A minibinder for an ester cyclase, side chain by side chain

The surface this binder covers is a stretch of beta sheet, bordered by loops and helices, on an ester cyclase from Pseudomonadota. It mixes oily and aromatic side chains with charged ones.

The target sequence: MNSNDPKAVVERFNYEVIRDGNRACFEALMAPDFVNWSAPNEASRGAEAMWATFASVLRPAIADMEIHIHEQLCDGDKVTTRKSITGKHVGPLLGVDATGDDISIDVIDIVRIRDGQYVEHWGVNTLAAVVARLRERAVQPK

The starting binder, 64 residues with four helices: MTIREIVEKVLKGQPKEFVEELVELLEKNPEWKEAFLKMVEENKENGGEIHIDYLFSLYVLLLQ

The two are predicted to dock like this:
């Protein structure tokens, strides 16, 4: 597999950056002009906000994190990925204390790749629904 | 609702290019369409119509 292949770049980001927290890999794979269009405001559209999601929000809350890439489609310079991020809820996640329950976040995203680097990201995911479900379970003792 | 109407609602506020890209992909790929619609339904059933980027932004901004 060619390491400059857009699909391979996205796979590497998912496993080495999102799952494993490899900062050096993150820095190597992110274009300096990267924009995350899924972010709700300009302050959170940059690469560091995306890193903070993985490093400060998801990874501390989710033990035994796995990334399940179900399918990827490549059209020109864009890679579209359908994936799930799974694990166990072991730390605070967006205001919900650890429940010990299983987590599965579904994601469909599109990344534009230029010279082996992320330049734009769009996506939808079910994180809000997952957090809402965890919140309800946290107030109903098992 | 048509797939376009659903995508336009979910991606409200995102650039039109992304809306068109997702609509085309879902119309051409039934398995992706099914997965997308399941995600939409999960968000509705669990009170997840709160825009995820809003919650995420708020959390990230408060941490910084």
């Amino acid at each position: 597999m060619n390491s400059n292949d857009p699909k391979a770049v996205v796979e590497r980001f998912n496993y080495e950056v999102i799952r494993d927290g490899n900062r050096a890999c993150f820095e190597a794979l992110m274009a300096p002009d990267f924009v995350n269009w899924s972010a709700p405001n300009e302050a959170s559209r940059g690469a560091e906000a995306m890193w903070a999601t993985f490093a400060s929000v998801l990874r501390p809350a989710i033990a035994d994190m796995e990334i399940h890439i179900h399918e990827q489609l490549c059209d020109g310079d864009k890679v579209t990925t359908r994936k799930s991020i799974t694990g166990k809820h072991v730390g605070p996640l967006l205001g919900v204390d650890a429940t010990g329950d299983d987590i599965s976040i579904d994601v469909i995203d599109i990344v534009r790749i230029r010279d082996g680097q992320y330049v734009e990201h769009w996506g939808v995911n079910t994180l809000a629904a997952v957090v809402a479900r965890l919140r309800e379970r946290a107030v109903q003792p098992k | 609702m048509t797939i376009r109407e659903i995508v336009e609602k979910v991606l409200k506020g995102q650039p039109k290019e992304f809306v068109e890209e997702l609509v085309e992909l879902l119309e051409k790929n039934p398995e992706w369409k099914e997965a997308f619609l399941k995600m939409v339904e999960e968000n509705k059933e669990n009170g997840g119509e709160i825009h995820i980027d809003y919650l995420f932004s708020l959390y990230v901004l408060l941490l910084q």

Every structure and outcome here is a prediction, with no binding measurement behind it. Each step changes the best binder so far, called the incumbent, and is compared with it.

Q: What does Glu21→Pro do in the binder's second helix?

A: It comes out behind in the prediction. Glu21 rests against the target's Lys78 and Ile110, though close to the like-charged Asp75. The proline variant has no reliable placement on the target, plausibly because proline disrupts the helix.

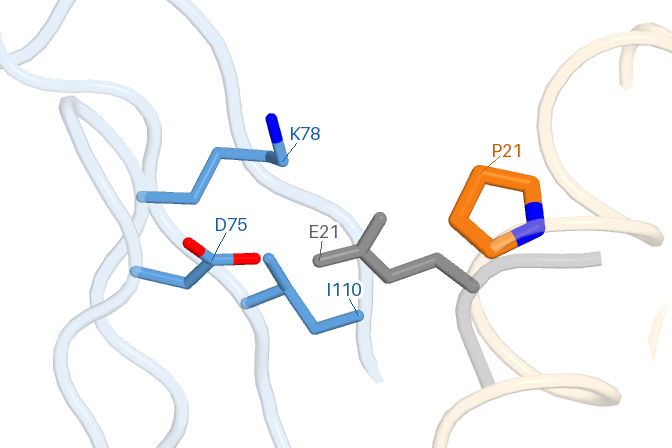
Glu21→Pro, with the old side chain in gray, the new one in orange, and the target's Asp75, Lys78 and Ile110 in blue. In every panel, a dashed line is a polar contact in that particular model; the text counts only contacts that most of the models share.

Q: How about Phe36→Asp/Asp53→Glu, in the third helix and the following loop?

A: The pair falls behind. Phe36 lies on the target's Ile108 and Val124, and Asp53 on its Pro40, but the variant's position is uncertain. A charge on that oily patch is a likely problem, although neither change is tested alone.

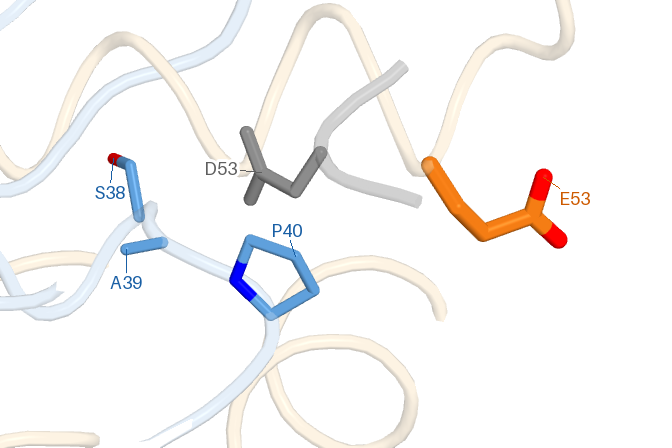
Asp53→Glu, overlaid on the earlier pose, near the target's Ser38, Ala39 and Pro40.

Q: What happens with Phe18→Lys in the second helix?

A: It comes out far ahead in the prediction and becomes the incumbent. Like phenylalanine, lysine lies against the target's Trp37 and Trp122. It also forms a salt bridge to the target's Glu120 and a backbone hydrogen bond with Trp122. A long carbon stem with a charged tip seems to suit this mixed site, despite the target's positive Arg112 nearby.

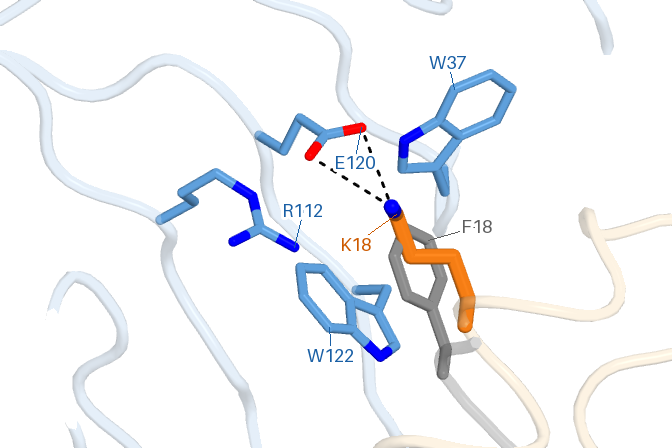
Phe18→Lys among the target's Trp37, Arg112, Glu120 and Trp122.

Q: Where does Glu21→Ala/Leu25→Val, along the same helix, land?

A: Far behind. In the incumbent, Glu21 touches the target's Trp122 and pairs with its Lys78 and Arg112, while Leu25 meets its Thr80. With both shortened, no dependable binding arrangement emerges. Alanine cannot make those salt bridges, which may contribute.

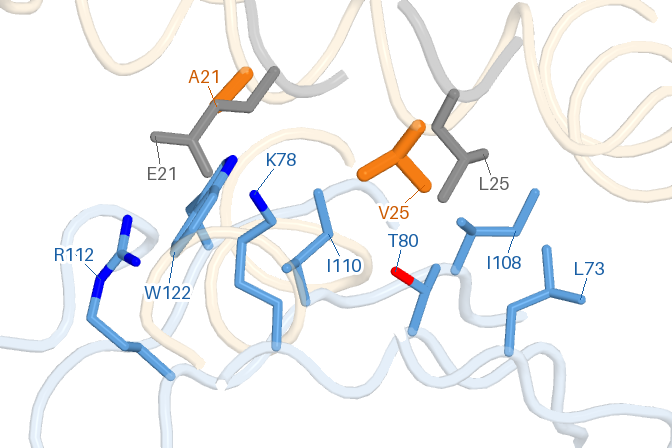
Glu21→Ala/Leu25→Val on the earlier pose, with target residues including Lys78, Thr80, Arg112 and Trp122.

Q: And Leu25→Arg/Tyr54→Phe?

A: The prediction puts it behind. Arg25 keeps contact with the target's Thr80, adding a hydrogen bond there and a salt bridge to its Asp75. In the binder's loop, Tyr54 leans on the target's Arg135, whereas Phe54 only grazes its Ala129. The binder shifts, and its Asn43 loses a hydrogen bond to the target's Asn125 backbone. The new bonds apparently fail to cover the losses.

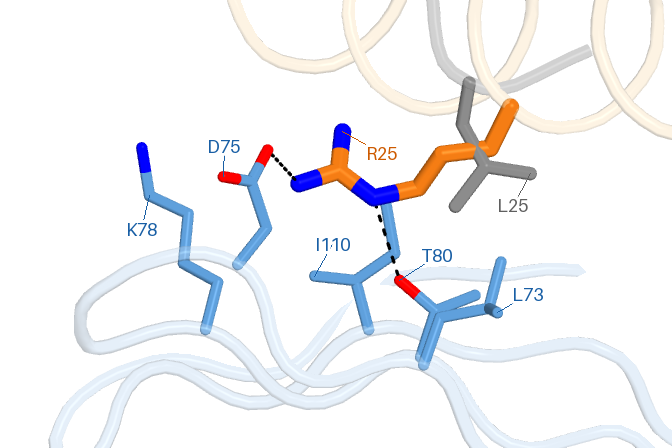
Leu25→Arg beside the target's Asp75, Thr80 and Ile110.

Q: What comes of Pro15→Val, in the loop before the second helix?

A: It finishes far behind. Proline sits against the target's Trp37, which valine hardly reaches, and the binder's Leu22 and Glu42 lose contacts too. Proline's rigid ring may both supply packing and hold the loop in shape.

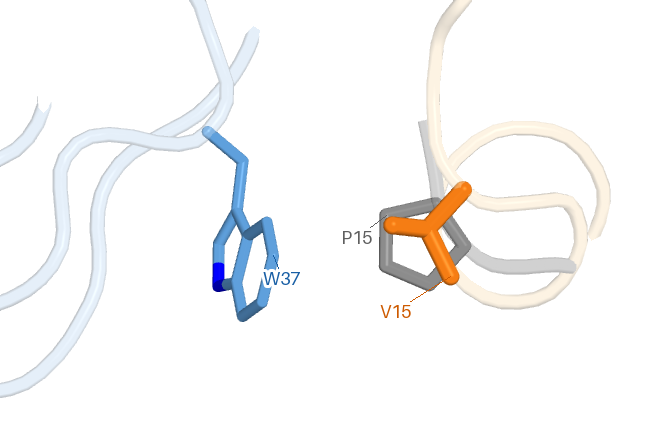
Pro15→Val next to the target's Trp37.

Q: How does Leu25→Val/Ile52→His fare?

A: It comes out ahead, and both changes carry forward. Valine touches the target's Thr80 just as leucine does, and loop position 52 has no lasting contact before or after. The contacts do not explain the gain. Still, Val25's presence here points to Glu21→Ala as the likelier trouble in the earlier pair.

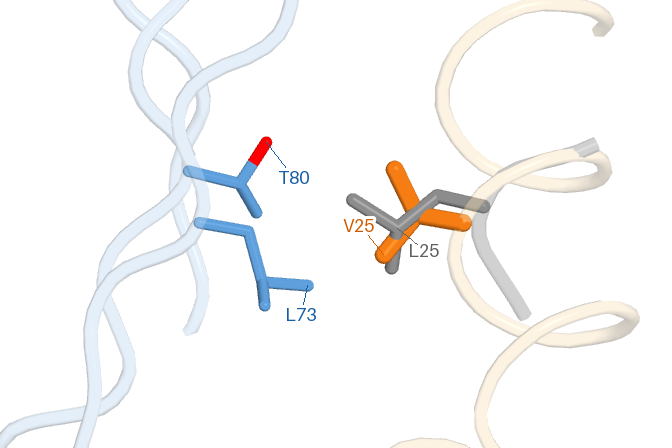
Leu25→Val by the target's Leu73 and Thr80.

Q: What about Gln14→Met/Glu24→Lys, in the first loop and second helix?

A: This pair moves ahead in the prediction and is the new incumbent. Methionine gives up glutamine's hydrogen bond to the target's Trp37 backbone but spreads across its Trp37, Ser38 and Trp122. Lys24 turns a like-charge encounter with the target's Asp75 into a salt bridge. Either could help, and the binder also shifts, so the credit stays undivided.

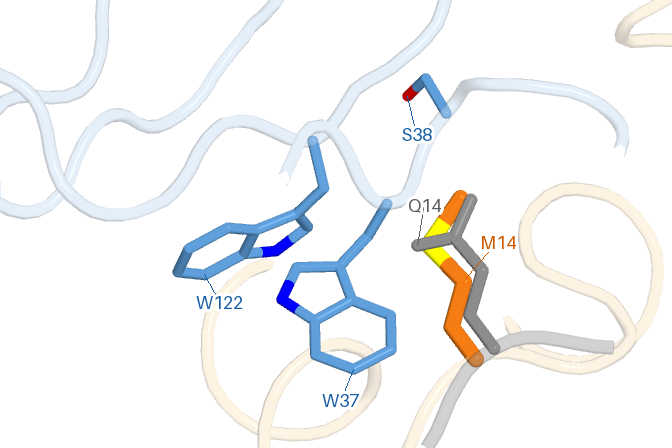
Gln14→Met with the target's Trp37, Ser38 and Trp122.

Q: Does Ser57→Gly, in the fourth helix, make a difference?

A: It comes out about level, so the incumbent stays. Serine's contact with the target's Pro40 disappears, while the binder's His52 picks up the target's Ser38. One small contact may offset the other.

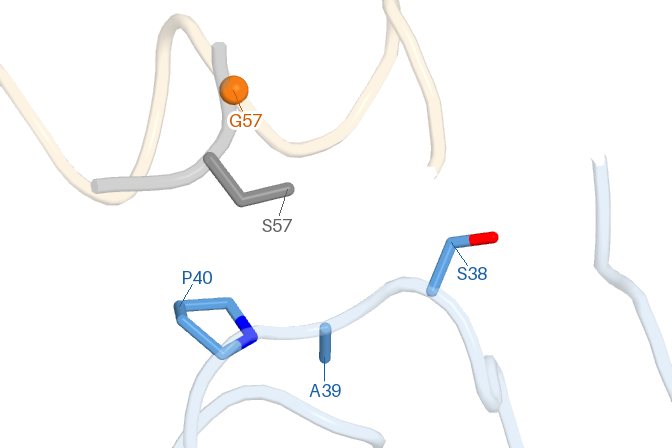
Ser57→Gly near the target's Ser38, Ala39 and Pro40.

Q: What follows from Phe36→Ile/Met39→Tyr in the third helix?

A: The variant drops far behind. Phe36 touches the target's Val124, and Met39 nestles among its Asp106 to Ile108 and Val124 to Thr126. The altered binder cannot be placed with confidence. A rigid tyrosine may not fit where flexible methionine does, but losing Phe36 could matter as well.

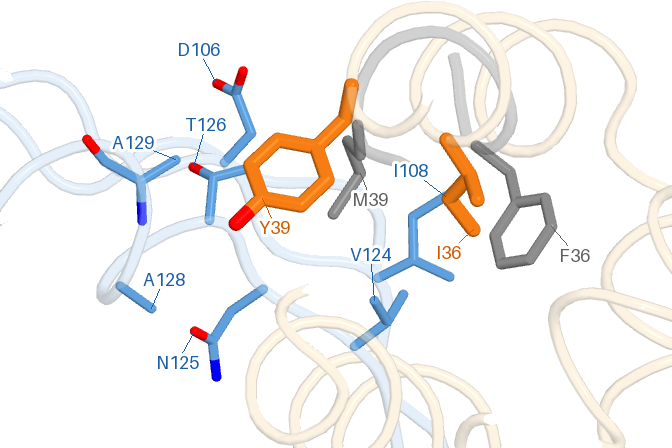
Phe36→Ile/Met39→Tyr on the earlier pose, with target residues including Asp106, Ile108, Val124 and Thr126.

Q: How does Phe56→Leu/Leu61→Phe, in the fourth helix, compare?

A: It is roughly even and is not kept. Phe56 meets the target's Thr53 and Leu61 brushes its Asn41, while neither replacement holds a contact. These interactions seem to contribute little.

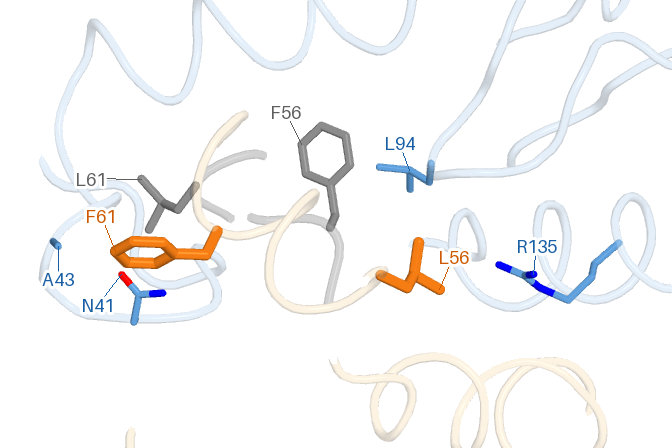
Phe56→Leu/Leu61→Phe, with the old binder overlaid on the new pose, and the target's Asn41, Ala43, Leu94 and Arg135.

Q: What is the effect of Lys18→Phe/Asn46→Asp?

A: It comes out behind. Phe18 still touches the target's Trp37 but lacks lysine's salt bridge to Glu120 and hydrogen bond with Trp122. In the third helix, Asp46 keeps contact with the target's Ala129 and adds its Ala132. Given the earlier step at position 18 alone, losing lysine is the probable cause.

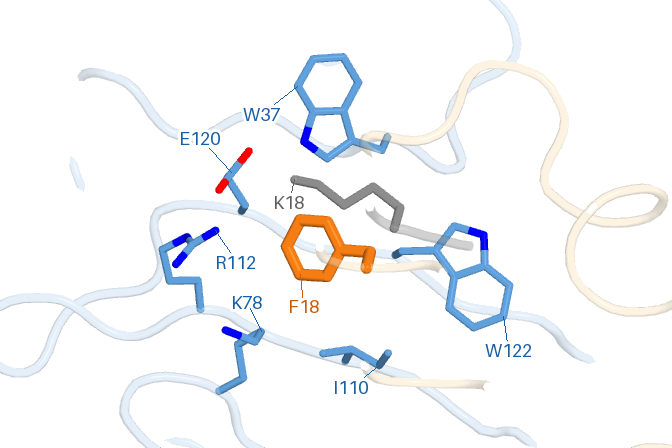
Lys18→Phe among target residues including Trp37, Lys78, Glu120 and Trp122.

Q: And Glu21→Ile/Asn46→Glu?

A: The prediction places it far behind. Glu21 engages the target's Lys78 and Trp122, and Asn46 its Ala129. Neither replacement keeps a steady partner, and the binder moves. This step alone cannot say which change is responsible.

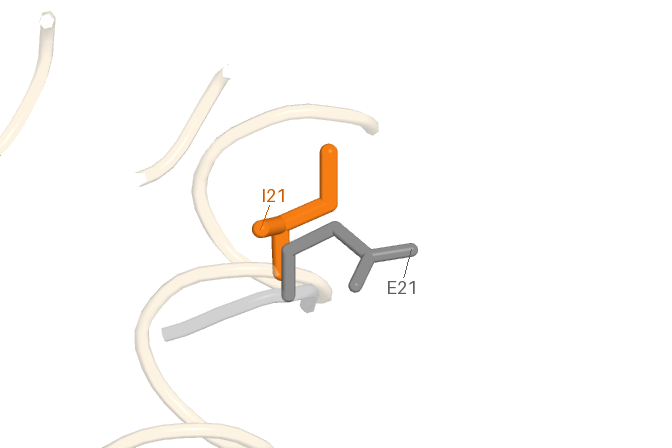
Glu21→Ile, with the old binder overlaid on the new pose and no target residue close enough to draw.

Q: What does Val60→Arg do in the fourth helix?

A: It runs about level, and valine stays. Val60 only skims the target's Thr53, and arginine finds no regular partner. Although the binder shifts, there seems to be little at this position to lose.

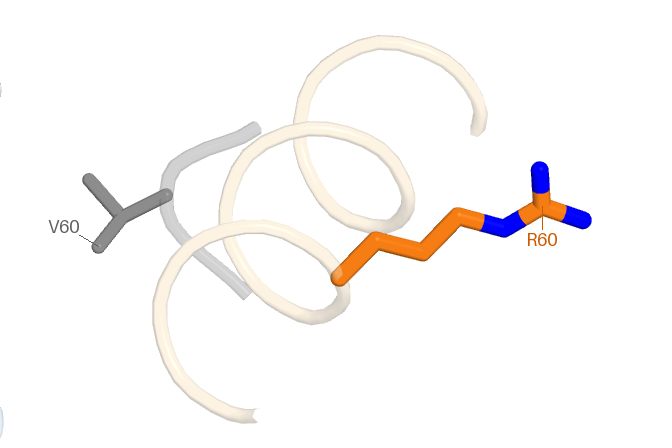
Val60→Arg, with the old binder laid over the new pose and no target residue within drawing range.

Q: How does Asn46→Glu do by itself?

A: It roughly ties with the incumbent, which stays. Glutamate retains the target's Ala129 and reaches its Ala132, but approaches its negative Glu136. The tie implicates Glu21→Ile in the large setback when the two are combined.

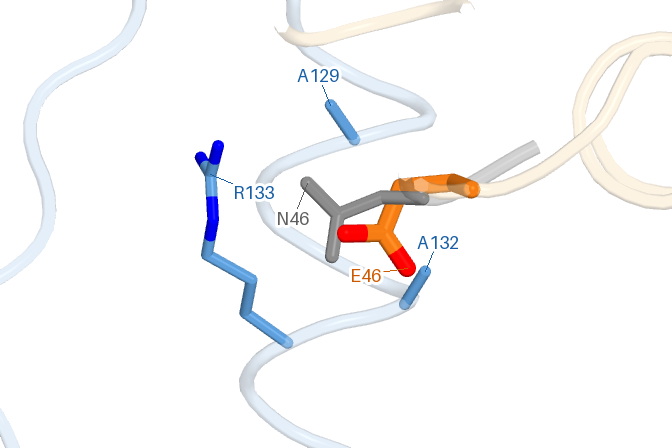
Asn46→Glu alongside the target's Ala129, Ala132 and Arg133.

Q: Where does Met14→Leu, in the first loop, end up?

A: About level, so methionine remains. Leucine lets go of the target's Ser38 but still covers its Trp37 and Trp122, which may be enough. The binder's Glu21 loses its salt bridge to the target's Lys78 here and in the previous step, so that bridge alone is unlikely to explain Glu21's value.

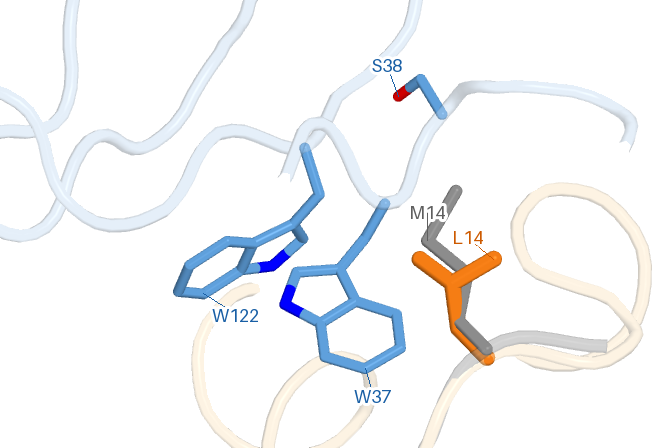
Met14→Leu with the target's Trp37, Ser38 and Trp122.

Q: What happens with Leu11→Ile/Leu55→Phe, in the first and fourth helices?

A: It comes out far behind in the prediction. Position 11 only brushes the target around Gly123 either way. Leu55 rests on the target's Ala128, but Phe55 holds no contact. The binder shifts, and its Asn43 again loses the hydrogen bond to the target's Asn125 backbone. The ring may be too bulky, though the changes are not separated.

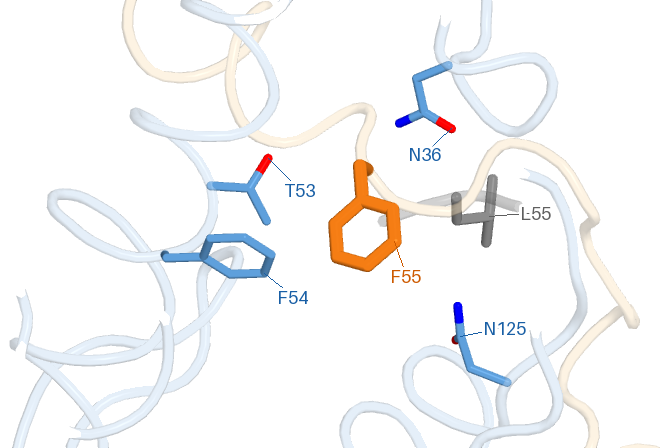
Leu55→Phe, with the old binder overlaid on the new pose, and the target's Asn36, Thr53, Phe54 and Asn125.

The best design overall carries Gln14→Met/Phe18→Lys/Glu24→Lys/Leu25→Val/Ile52→His. It comes out far ahead of the start in the prediction, with a confidently modelled interface.

Its sequence: MTIREIVEKVLKGMPKEKVEELVKVLEKNPEWKEAFLKMVEENKENGGEIHHDYLFSLYVLLLQ

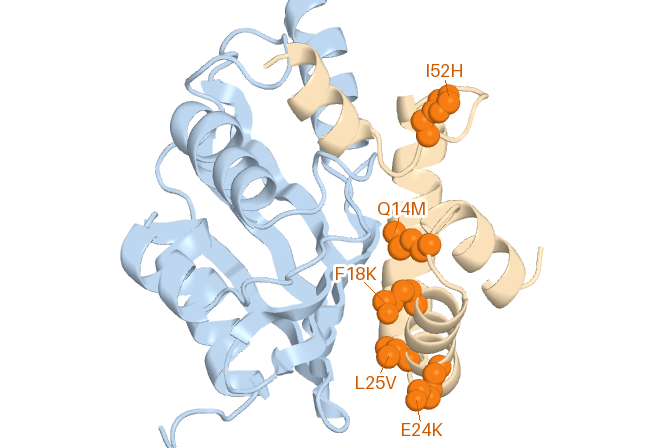
The whole final complex, with the target in pale blue, the binder in pale orange, and side chains that differ from the start as orange spheres.

So what does this target want? Around its Trp37 and Trp122, the predictions favor a binder with proline at 15, glutamate at 21 and lysine at 18, which combines packing with a charge to match the target's Glu120. Methionine and leucine serve about equally at binder position 14. Lys24 opposite the target's Asp75, Val25 on its Thr80, and His52 have support only as parts of pairs.

Across the sheet, the favored design lays down the large hydrophobic Trp32, Phe36 and Met39, while its Asn43 bonds to the target's backbone and its Leu55 meets the target's Ala128. Trp32 and Asn43 are never varied, so their roles rest on contacts alone. Binder positions 46, 56, 57, 60 and 61 look more forgiving. The predictions argue against replacing Pro15, Lys18 or Glu21 and, on the evidence of paired changes, against an acid at 36 or an aromatic ring at 39 or 55.